Fitting an antibody to a charged and oily patch on a cytoskeletal protein

How can one binding surface accommodate acidic, basic and oily groups at once? This site, on a polymer-forming cytoskeletal protein from Comamonas, presents an acidic stretch interleaved with hydrophobic side chains, beside a segment bearing arginines. Burying any of its polar groups costs contact with water, so a binder has to offer partners in return.

Target sequence: MSTFEIDFQEQNIRARVPAGSELTGSIAYSTGLLLEGKVSGNLQLNGSLVLLQSGHLDGMVEIHGDAYVLGQMSVEKALIHGVLHIGTGAAVSGFVQARDFQLHAGADVSASLNRLT

Starting antibody Fv: VH: QVQLQQSGSELVRPGASVKLSCKASGYDFEDYNIHWVKQRPGQGLEWIGTIYPWPDIAYYDEKFKNKATLTVDTSSSTAFMQLSSLTSEDSAVYFCTRNYRGGRVRIDFAYWGQGTLVTVSA VL: QAVVTQESALTTSPGETVTLTCRSSTGAVTDGNGANWVQEKPDHFFTGLIGDTSNRAPGVPARFSGSLIGHKAALTITGAQTEDESVYFCALRYNGVWVFGGGTKLTVL

Modelled complex:
Amino acid sequence: MSTFEIDFQEQNIRARVPAGSELTGSIAYSTGLLLEGKVSGNLQLNGSLVLLQSGHLDGMVEIHGDAYVLGQMSVEKALIHGVLHIGTGAAVSGFVQARDFQLHAGADVSASLNRLT
Amino acid sequence: QVQLQQSGSELVRPGASVKLSCKASGYDFEDYNIHWVKQRPGQGLEWIGTIYPWPDIAYYDEKFKNKATLTVDTSSSTAFMQLSSLTSEDSAVYFCTRNYRGGRVRIDFAYWGQGTLVTVSA
Amino acid sequence: QAVVTQESALTTSPGETVTLTCRSSTGAVTDGNGANWVQEKPDHFFTGLIGDTSNRAPGVPARFSGSLIGHKAALTITGAQTEDESVYFCALRYNGVWVFGGGTKLTVL
């Protein structure tokens, strides 16, 4: 299991896609998102992302905050304006831009990771 | 006014379990976290863990991970801590405590319950 | 595991300024440790005073202030009063885990 402790209030996370739910299309939240289910398509958050171990995220992603990835993230492109944390057991693939990266032991990273300039 | 009302004293035998409660009032229960803290005489305070009532996710100090289970019942605005496989080392006063947030101000251990005494005796 | 160390006891007088300190075994205390200060009065009456190093809780008298001094977290009481006689705990955060100090017994004579 991840060693992250997530401060949901500080990370402005007020929306949830629960396990067993699947959303497809263009999805935007005015806050951060707790993702336990699946999102495919275009995702835009005005806050941080927490992608739990059960969660799946595919497609195009823009996050105005930090991202904590414990599940599976397969993107064509992700733009993360804050820090991308990749936890133990997480899988991240595709093209990812972030302000900075923190990778934990046991993360499965096949993505191209590029710092924003 | 924020109040955290904890359940009454417990006298229990080694190997048993106990479930302590912390009833919150005076605020929106899902908007704040609850920490649980242990106090043994002469040992000071130990942080056990934190639960966020929304989204109902708990975090623990590693040494309490197999001892304590934190849960909530949002409909009754109550946080719970279950202590399992009790030993004499678990005899202590246990507190629930809530954070404060206002603007940019953050205090993690702002409001405290009155404590629940747990005594483990053969 | 990190160890958080406080003075075991301090004595002051009414009107004096006193500073309690909170040291981390892992190195200098920073704002990232989110230092909290808590007051314990008899019997088990706890009140949060300070969080995030220097943020005062609502209703806490202005004579209480928090800061970083000399690589430690500090609680300063400017103009101590007899009712400030209490035990004071600090707590530091390490990657989401909180560690309390052993507490400082403050005597006001």
């Amino acid at each position: 299991m991840s060693t992250f402790e997530i401060d949901f209030q500080e990370q402005n996370i007020r929306a949830r896609v629960p396990a067993g739910s699947e959303l497809t299309g263009s999805i935007a939240y005015s806050t951060g998102l707790l993702l336990e289910g699946k999102v495919s398509g275009n995702l835009q958050l005005n806050g941080s992302l927490v992608l739990l171990q059960s969660g799946h995220l595919d497609g195009m992603v823009e996050i105005h905050g930090d991202a904590y990835v414990l599940g599976q993230m397969s993107v064509e492109k992700a733009l993360i304006h804050g820090v991308l944390h990749i936890g133990t057991g997480a899988a991240v693939s595709g093209f990812v831009q972030a302000r900075d990266f923190q990778l934990h032991a046991g993360a499965d990273v096949s993505a191209s990771l590029n710092r924003l300039t | 006014q924020v109040q955290l009302q904890q359940s009454g004293s417990e006298l229990v035998r080694p190997g048993a379990s106990v479930k302590l409660s912390c009833k919150a009032s005076g605020y929106d229960f899902e908007d704040y976290n609850i920490h649980w803290v242990k106090q043994r005489p002469g040992q000071g305070l130990e942080w056990i863990g934190t639960i966020y009532p929304w989204p109902d996710i708990a975090y623990y100090d590693e040494k309490f991970k197999n001892k304590a289970t934190l849960t909530v019942d949002t409909s009754s605005s109550t946080a719970f801590m279950q202590l399992s496989s009790l030993t004499s080392e678990d005899s202590a006063v246990y507190f629930c405590t809530r954070n404060y947030r206002g603007g940019r101000v953050r205090i993690d251990f702002a409001y405290w319950g009155q404590g629940t005494l747990v005594t483990v005796s053969a | 595991q990190a160890v958080v160390t406080q003075e075991s006891a301090l004595t002051t007088s009414p009107g004096e300024t006193v500073t309690l300190t909170c040291r981390s075994s892992t190195g200098a205390v920073t704002d990232g440790n989110g230092a909290n200060w808590v007051q314990e009065k008899p019997d088990h009456f706890f009140t949060g005073l300070i969080g995030d190093t220097s943020n005062r809780a609502p209703g806490v008298p202005a004579r209480f202030s928090g800061s970083l001094i000399g690589h430690k977290a500090a609680l300063t009481i400017t103009g101590a009063q007899t009712e400030d006689e209490s035990v004071y705990f600090c707590a530091l955060r390490y990657n989401g885990v909180w560690v309390f100090g052993g507490g400082t017994k403050l005597t006001v004579l």

Binder residues carry HC or LC for the heavy or light chain, numbered sequentially along each chain, and unlabelled residues belong to the target. All structures and outcomes here are computer predictions of how the two proteins fit, with nothing measured.

Initially, CDR-H2 supplies most of the contact. HC Y52 lies against D7, F8 and Q9, HC W54 covers I13 through R16, and HC P55 and HC I57 meet F8. HC Y59 runs along the loop leading to F8, while HC R106 in CDR-H3 pairs with E10. Each candidate is made from the running best and compared with it.

The first candidate combines HC N33S, HC Y59K and HC R101Y, and it ranks worse. The model cannot place it with confidence. HC N33 only grazes Q9, and HC R101 rests on Q9 near the like charge of R14, whereas HC Y59 contacts F4, E5, I6 and F8 and hydrogen bonds to the I6 backbone. Losing that tyrosine is a plausible cause, though the mutations are not separated.

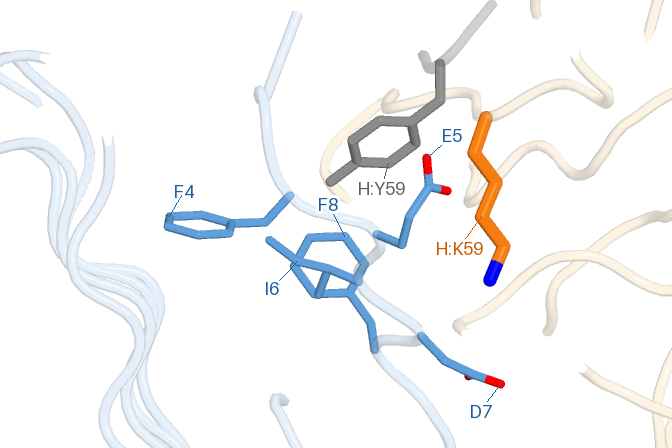
HC Y59K beside F4 through F8, with the old side chain gray, the new one orange and target residues blue. Only one of the repeated predictions is pictured each time, with dashes for its possible hydrogen bonds; some don't hold up in repeat predictions, and the text doesn't count them.

With HC D31E and HC T50R, predicted binding is improved. Position 31 in CDR-H1 trades a backbone hydrogen bond to Q9 for a salt bridge with R14. In CDR-H2, a threonine that hardly reaches E5 becomes an arginine that pairs with it. HC R101 also gains a salt bridge to E10, while HC Y59 loses its packing against I6. Longer side chains reaching opposite charges probably help, and the pair enters the running best together.

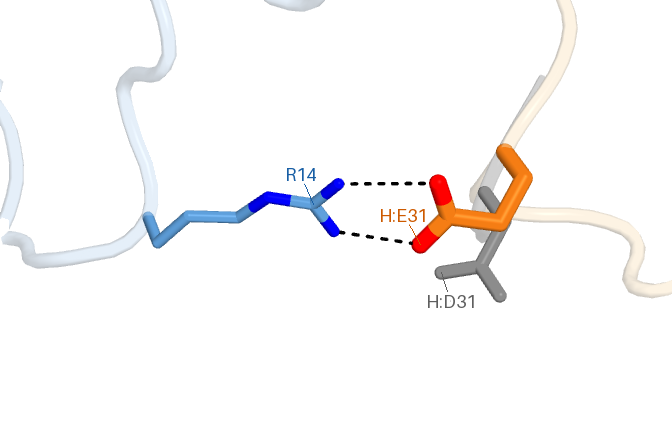
HC D31E with target R14.

HC Y32G ranks worse. Tyrosine and glycine alike only brush Q9, but the salt bridge from HC R101 to E10 disappears. This suggests that the CDR-H1 ring helps position its CDR-H3 neighbour.

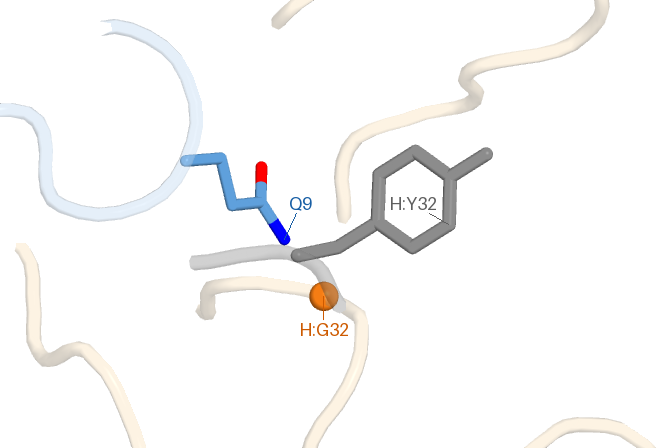
HC Y32G near target Q9.

HC R101Y on its own is far less likely to bind, by the model. The arginine lies against E10 and pairs with its charge, which a neutral tyrosine cannot do. No reliable pose emerges, so this design appears to depend on that pairing.

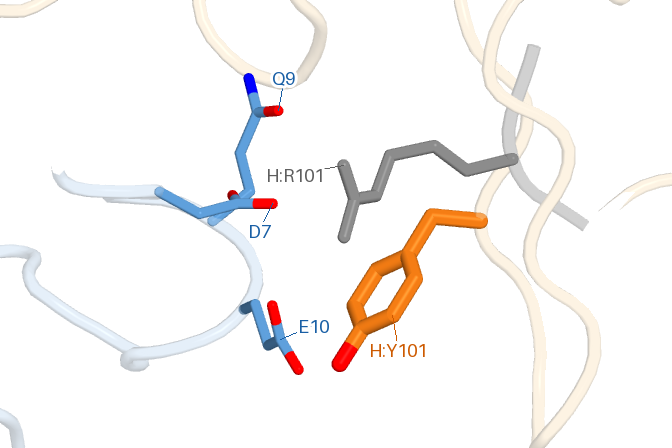
HC R101Y with target D7, Q9 and E10.

Next come HC Y59E, HC R106I and LC G96E, and predicted binding is sharply reduced. The mutations remove the tyrosine's hydrogen bond to I6 and the arginine's salt bridge to E10. They also introduce acids near E5, including one at a CDR-L3 position that previously just skims it. Repulsion is plausible, but with the pose uncertain, the blame cannot be divided.

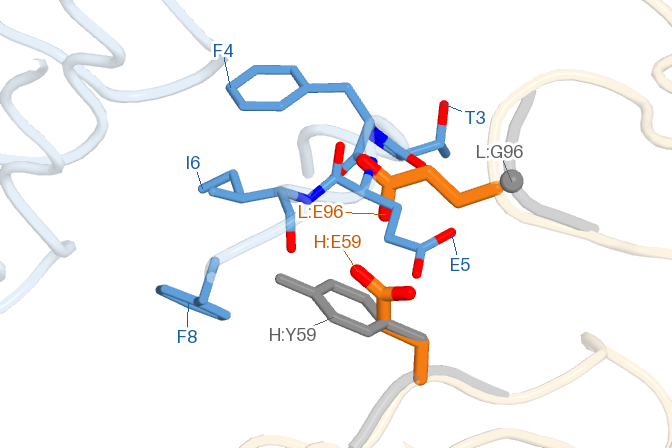
HC Y59E and LC G96E, laid onto the earlier design's pose, with target T3 through I6 and F8.

HC Y52H is predicted to destabilize the complex. Where tyrosine spans D7, F8 and Q9, histidine keeps only F8, and HC R101 again loses its bridge to E10. The smaller ring seems to cover too little of this surface.

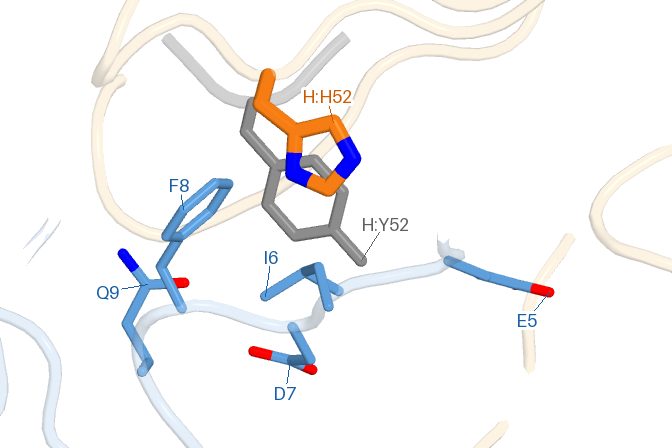
HC Y52H alongside target E5 through Q9.

The candidate carrying HC Y59A ranks far worse and has no dependable pose. A methyl group can neither lie along E5 as the ring does nor reach the I6 backbone with a hydrogen bond. Because this mutation stands alone, it shows that the tyrosine itself matters to the prediction.

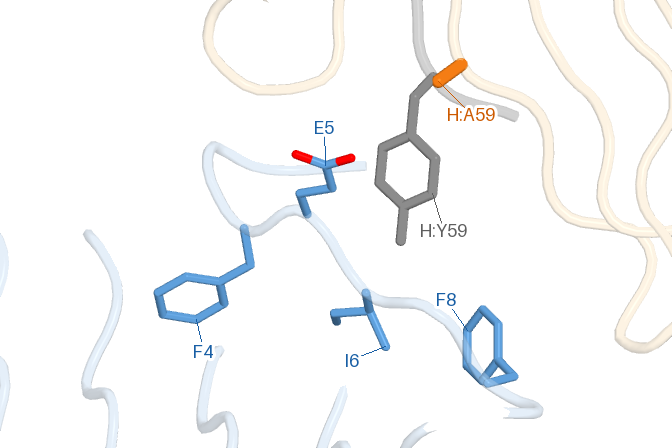
HC Y59A with target F4, E5, I6 and F8.

Pairing HC Y52F with HC Y59E reduces predicted binding. Phenylalanine keeps D7 and F8 but lets go of Q9, and the glutamate finds no lasting partner. The bridges from HC R50 to E5 and HC R101 to E10 both vanish. New contacts from HC E30 to Q9, HC R106 to E10 and LC R93 to E5 apparently do not compensate.

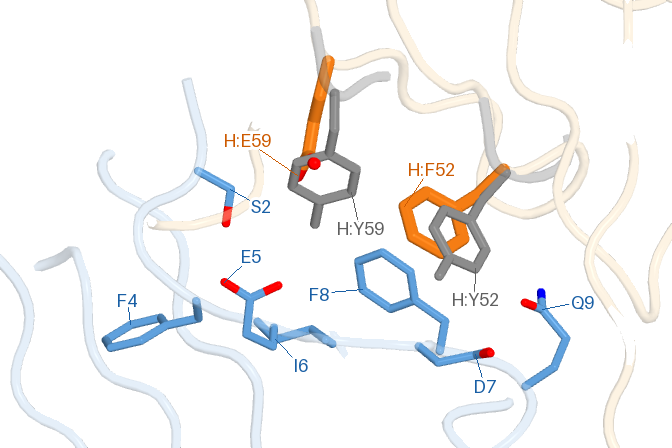
HC Y52F and HC Y59E with target S2 and F4 through Q9.

HC W54D is predicted to destabilize the complex greatly. Tryptophan lies across I13, R14, A15 and R16, and with aspartate the model finds no convincing arrangement. An acid might seem a natural match for those arginines, but it probably cannot replace the broad surface of the ring.

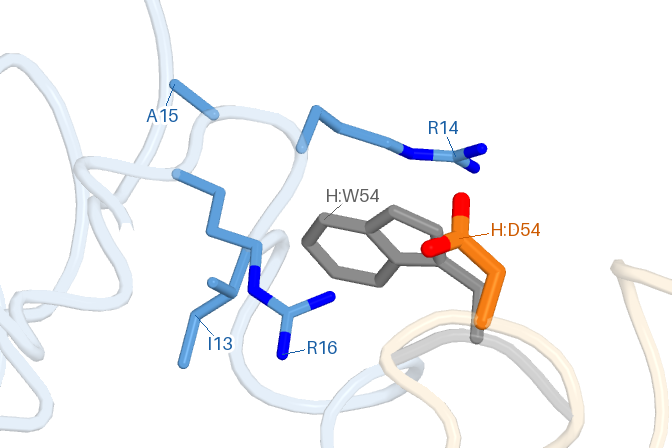
HC W54D, laid onto the earlier design's pose, with target I13 through R16.

HC W54M also ranks far worse, again without a trustworthy pose. Methionine is hydrophobic, but narrow and flexible. Together, these two replacements suggest that I13 through R16 calls for a large, flat side chain.

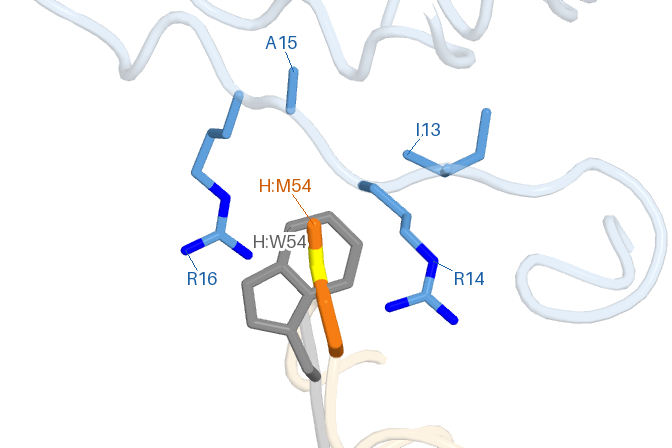
HC W54M with target I13 through R16.

With HC Y32L, the design is less likely to bind, by the model. Leucine brushes Q9 much as tyrosine does. HC R106 gains a bridge to D7, but HC R101 loses its bridge to E10, as it does with glycine at position 32. The effect again looks indirect.

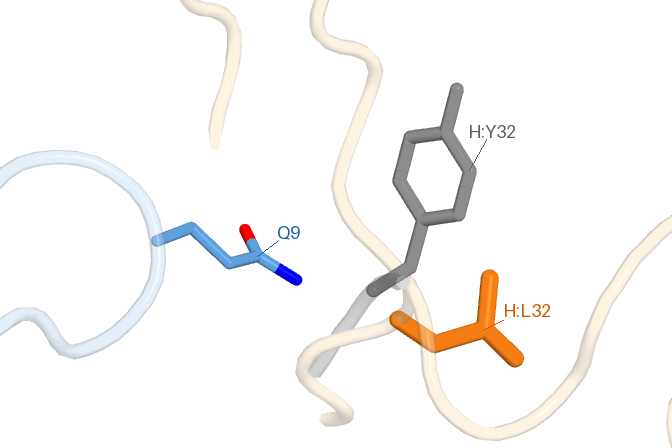
HC Y32L near target Q9.

HC E31G together with HC P55I ranks worse. Glycine gives up the salt bridge to R14. Isoleucine preserves proline's contacts with F8 and L34, but the backbone hydrogen bond to R16 is lost, perhaps because proline shapes the loop. HC Y52 also leaves D7. New bonds from HC N33 to D7 and Q9, and from HC R106 to D7, seem insufficient, and either mutation could be responsible.

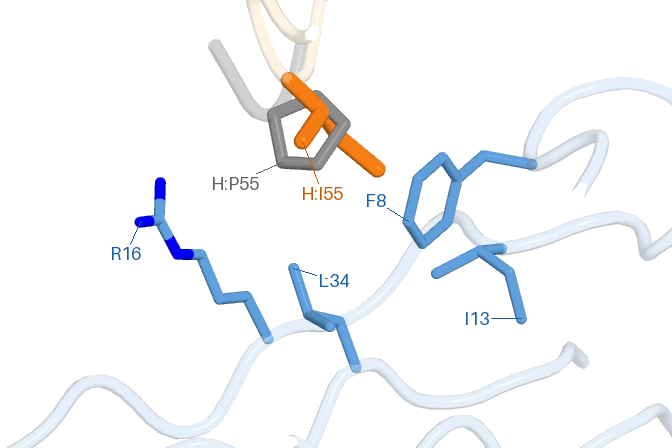
HC P55I with target F8, I13, R16 and L34.

The combination of HC Y52W, HC N99R and HC R101Y is predicted to stabilize the complex. Tryptophan retains D7, F8 and Q9 and adds a hydrogen bond to the I6 backbone. Position 99 in CDR-H3, previously without a stable contact, now forms a salt bridge with D7 and a hydrogen bond with Q9. HC Y101 gives up the E10 bridge and settles against Q9. Elsewhere, HC Y32 meets Q9 and HC R106 pairs with D7, while HC W54 loses R16.

All three mutations join the running best, and none can claim the gain alone. HC R101Y is very costly by itself, so its companions presumably make up for it, perhaps because HC R99 supplies positive charge from another position.

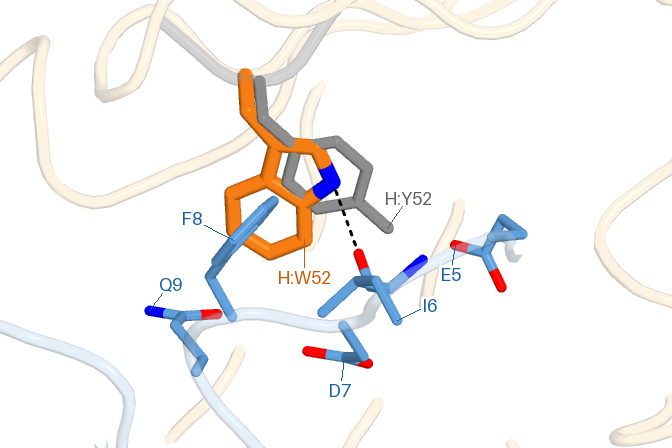
HC Y52W alongside target E5 through Q9.

For HC R106H, predicted binding is reduced. Arginine bridges both D7 and E10, whereas the shorter, mostly neutral histidine only grazes E10. HC Y32 also loses its contact with Q9. Reach and positive charge both appear useful here.

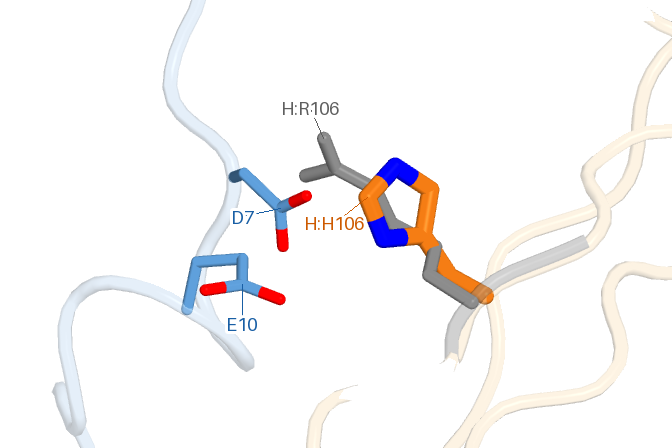
HC R106H with target D7 and E10.

HC Y32G, now made in the updated running best, ranks better and is carried forward. Close contact with Q9 fades, and HC E31 loses a backbone hydrogen bond to Q9, while HC R106 gains packing against E10. These contacts do not clearly explain the gain. The earlier penalty may be absent because there is no longer an arginine at HC position 101 to support.

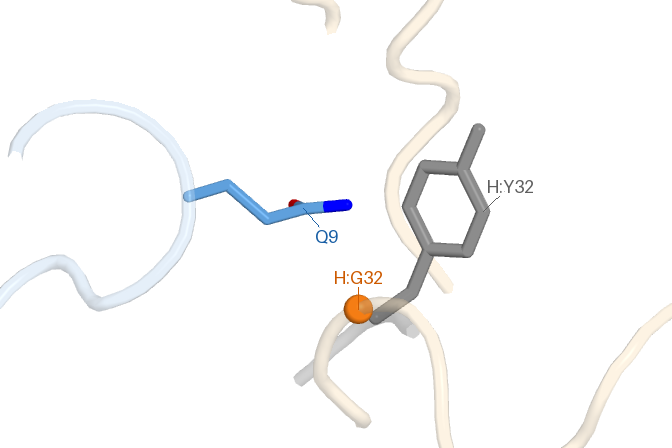
HC Y32G near target Q9.

HC W52K with HC R106K makes the design much less likely to bind, by the model, and leaves its pose unresolved. Before the change, the tryptophan covers D7 through Q9 and bonds to I6, and the arginine engages D7 and E10. Lysine offers positive charge but neither a ring nor arginine's broad hydrogen-bonding head. Either loss could contribute.

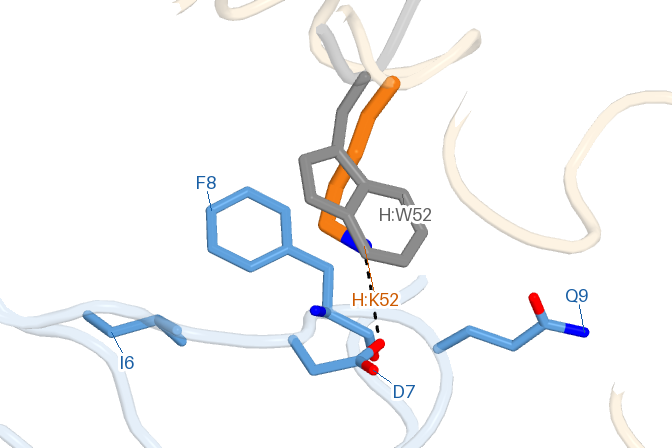
HC W52K with target I6 through Q9.

The overall best carries HC D31E, HC Y32G, HC T50R, HC Y52W, HC N99R and HC R101Y. It ranks far better than the start, and its predicted interface is confident.

Final sequences: VH: QVQLQQSGSELVRPGASVKLSCKASGYDFEEGNIHWVKQRPGQGLEWIGRIWPWPDIAYYDEKFKNKATLTVDTSSSTAFMQLSSLTSEDSAVYFCTRRYYGGRVRIDFAYWGQGTLVTVSA VL: QAVVTQESALTTSPGETVTLTCRSSTGAVTDGNGANWVQEKPDHFFTGLIGDTSNRAPGVPARFSGSLIGHKAALTITGAQTEDESVYFCALRYNGVWVFGGGTKLTVL

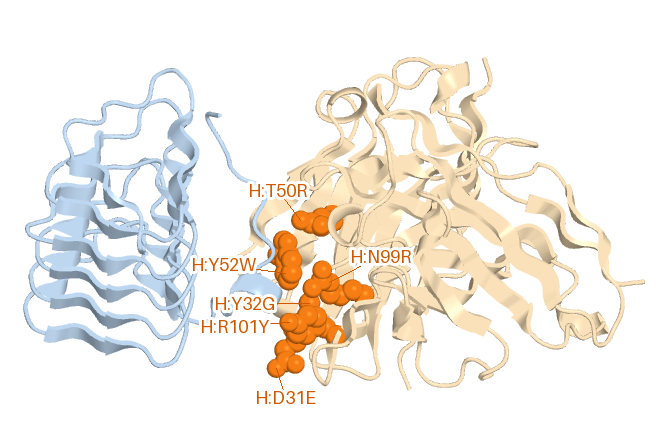
The whole final complex, with the target pale blue, the binder pale orange and side chains that differ from the start as orange spheres.

The predictions favor a binder that lays large rings on this target and meets its acids with arginines. In CDR-H2, that means HC W54 over I13 through A15, HC W52 over D7 through Q9, and HC Y59 along E5, with the latter two hydrogen bonding to the I6 backbone. HC P55 and HC I57 provide nonpolar cover for F8, and the proline also meets L34 and bonds through its backbone to R16.

For the acids, the model favors HC R50 at E5, HC R99 at D7 and HC R106 at D7 and E10. HC Y101 lies against Q9 and E10 and hydrogen bonds to E10, but both it and HC G32 are favored only in the company of the other mutations. The predictions argue against shrinking the CDR-H2 rings or exchanging them for charges, placing acids near E5, and removing an arginine from the acidic stretch without supplying another partner.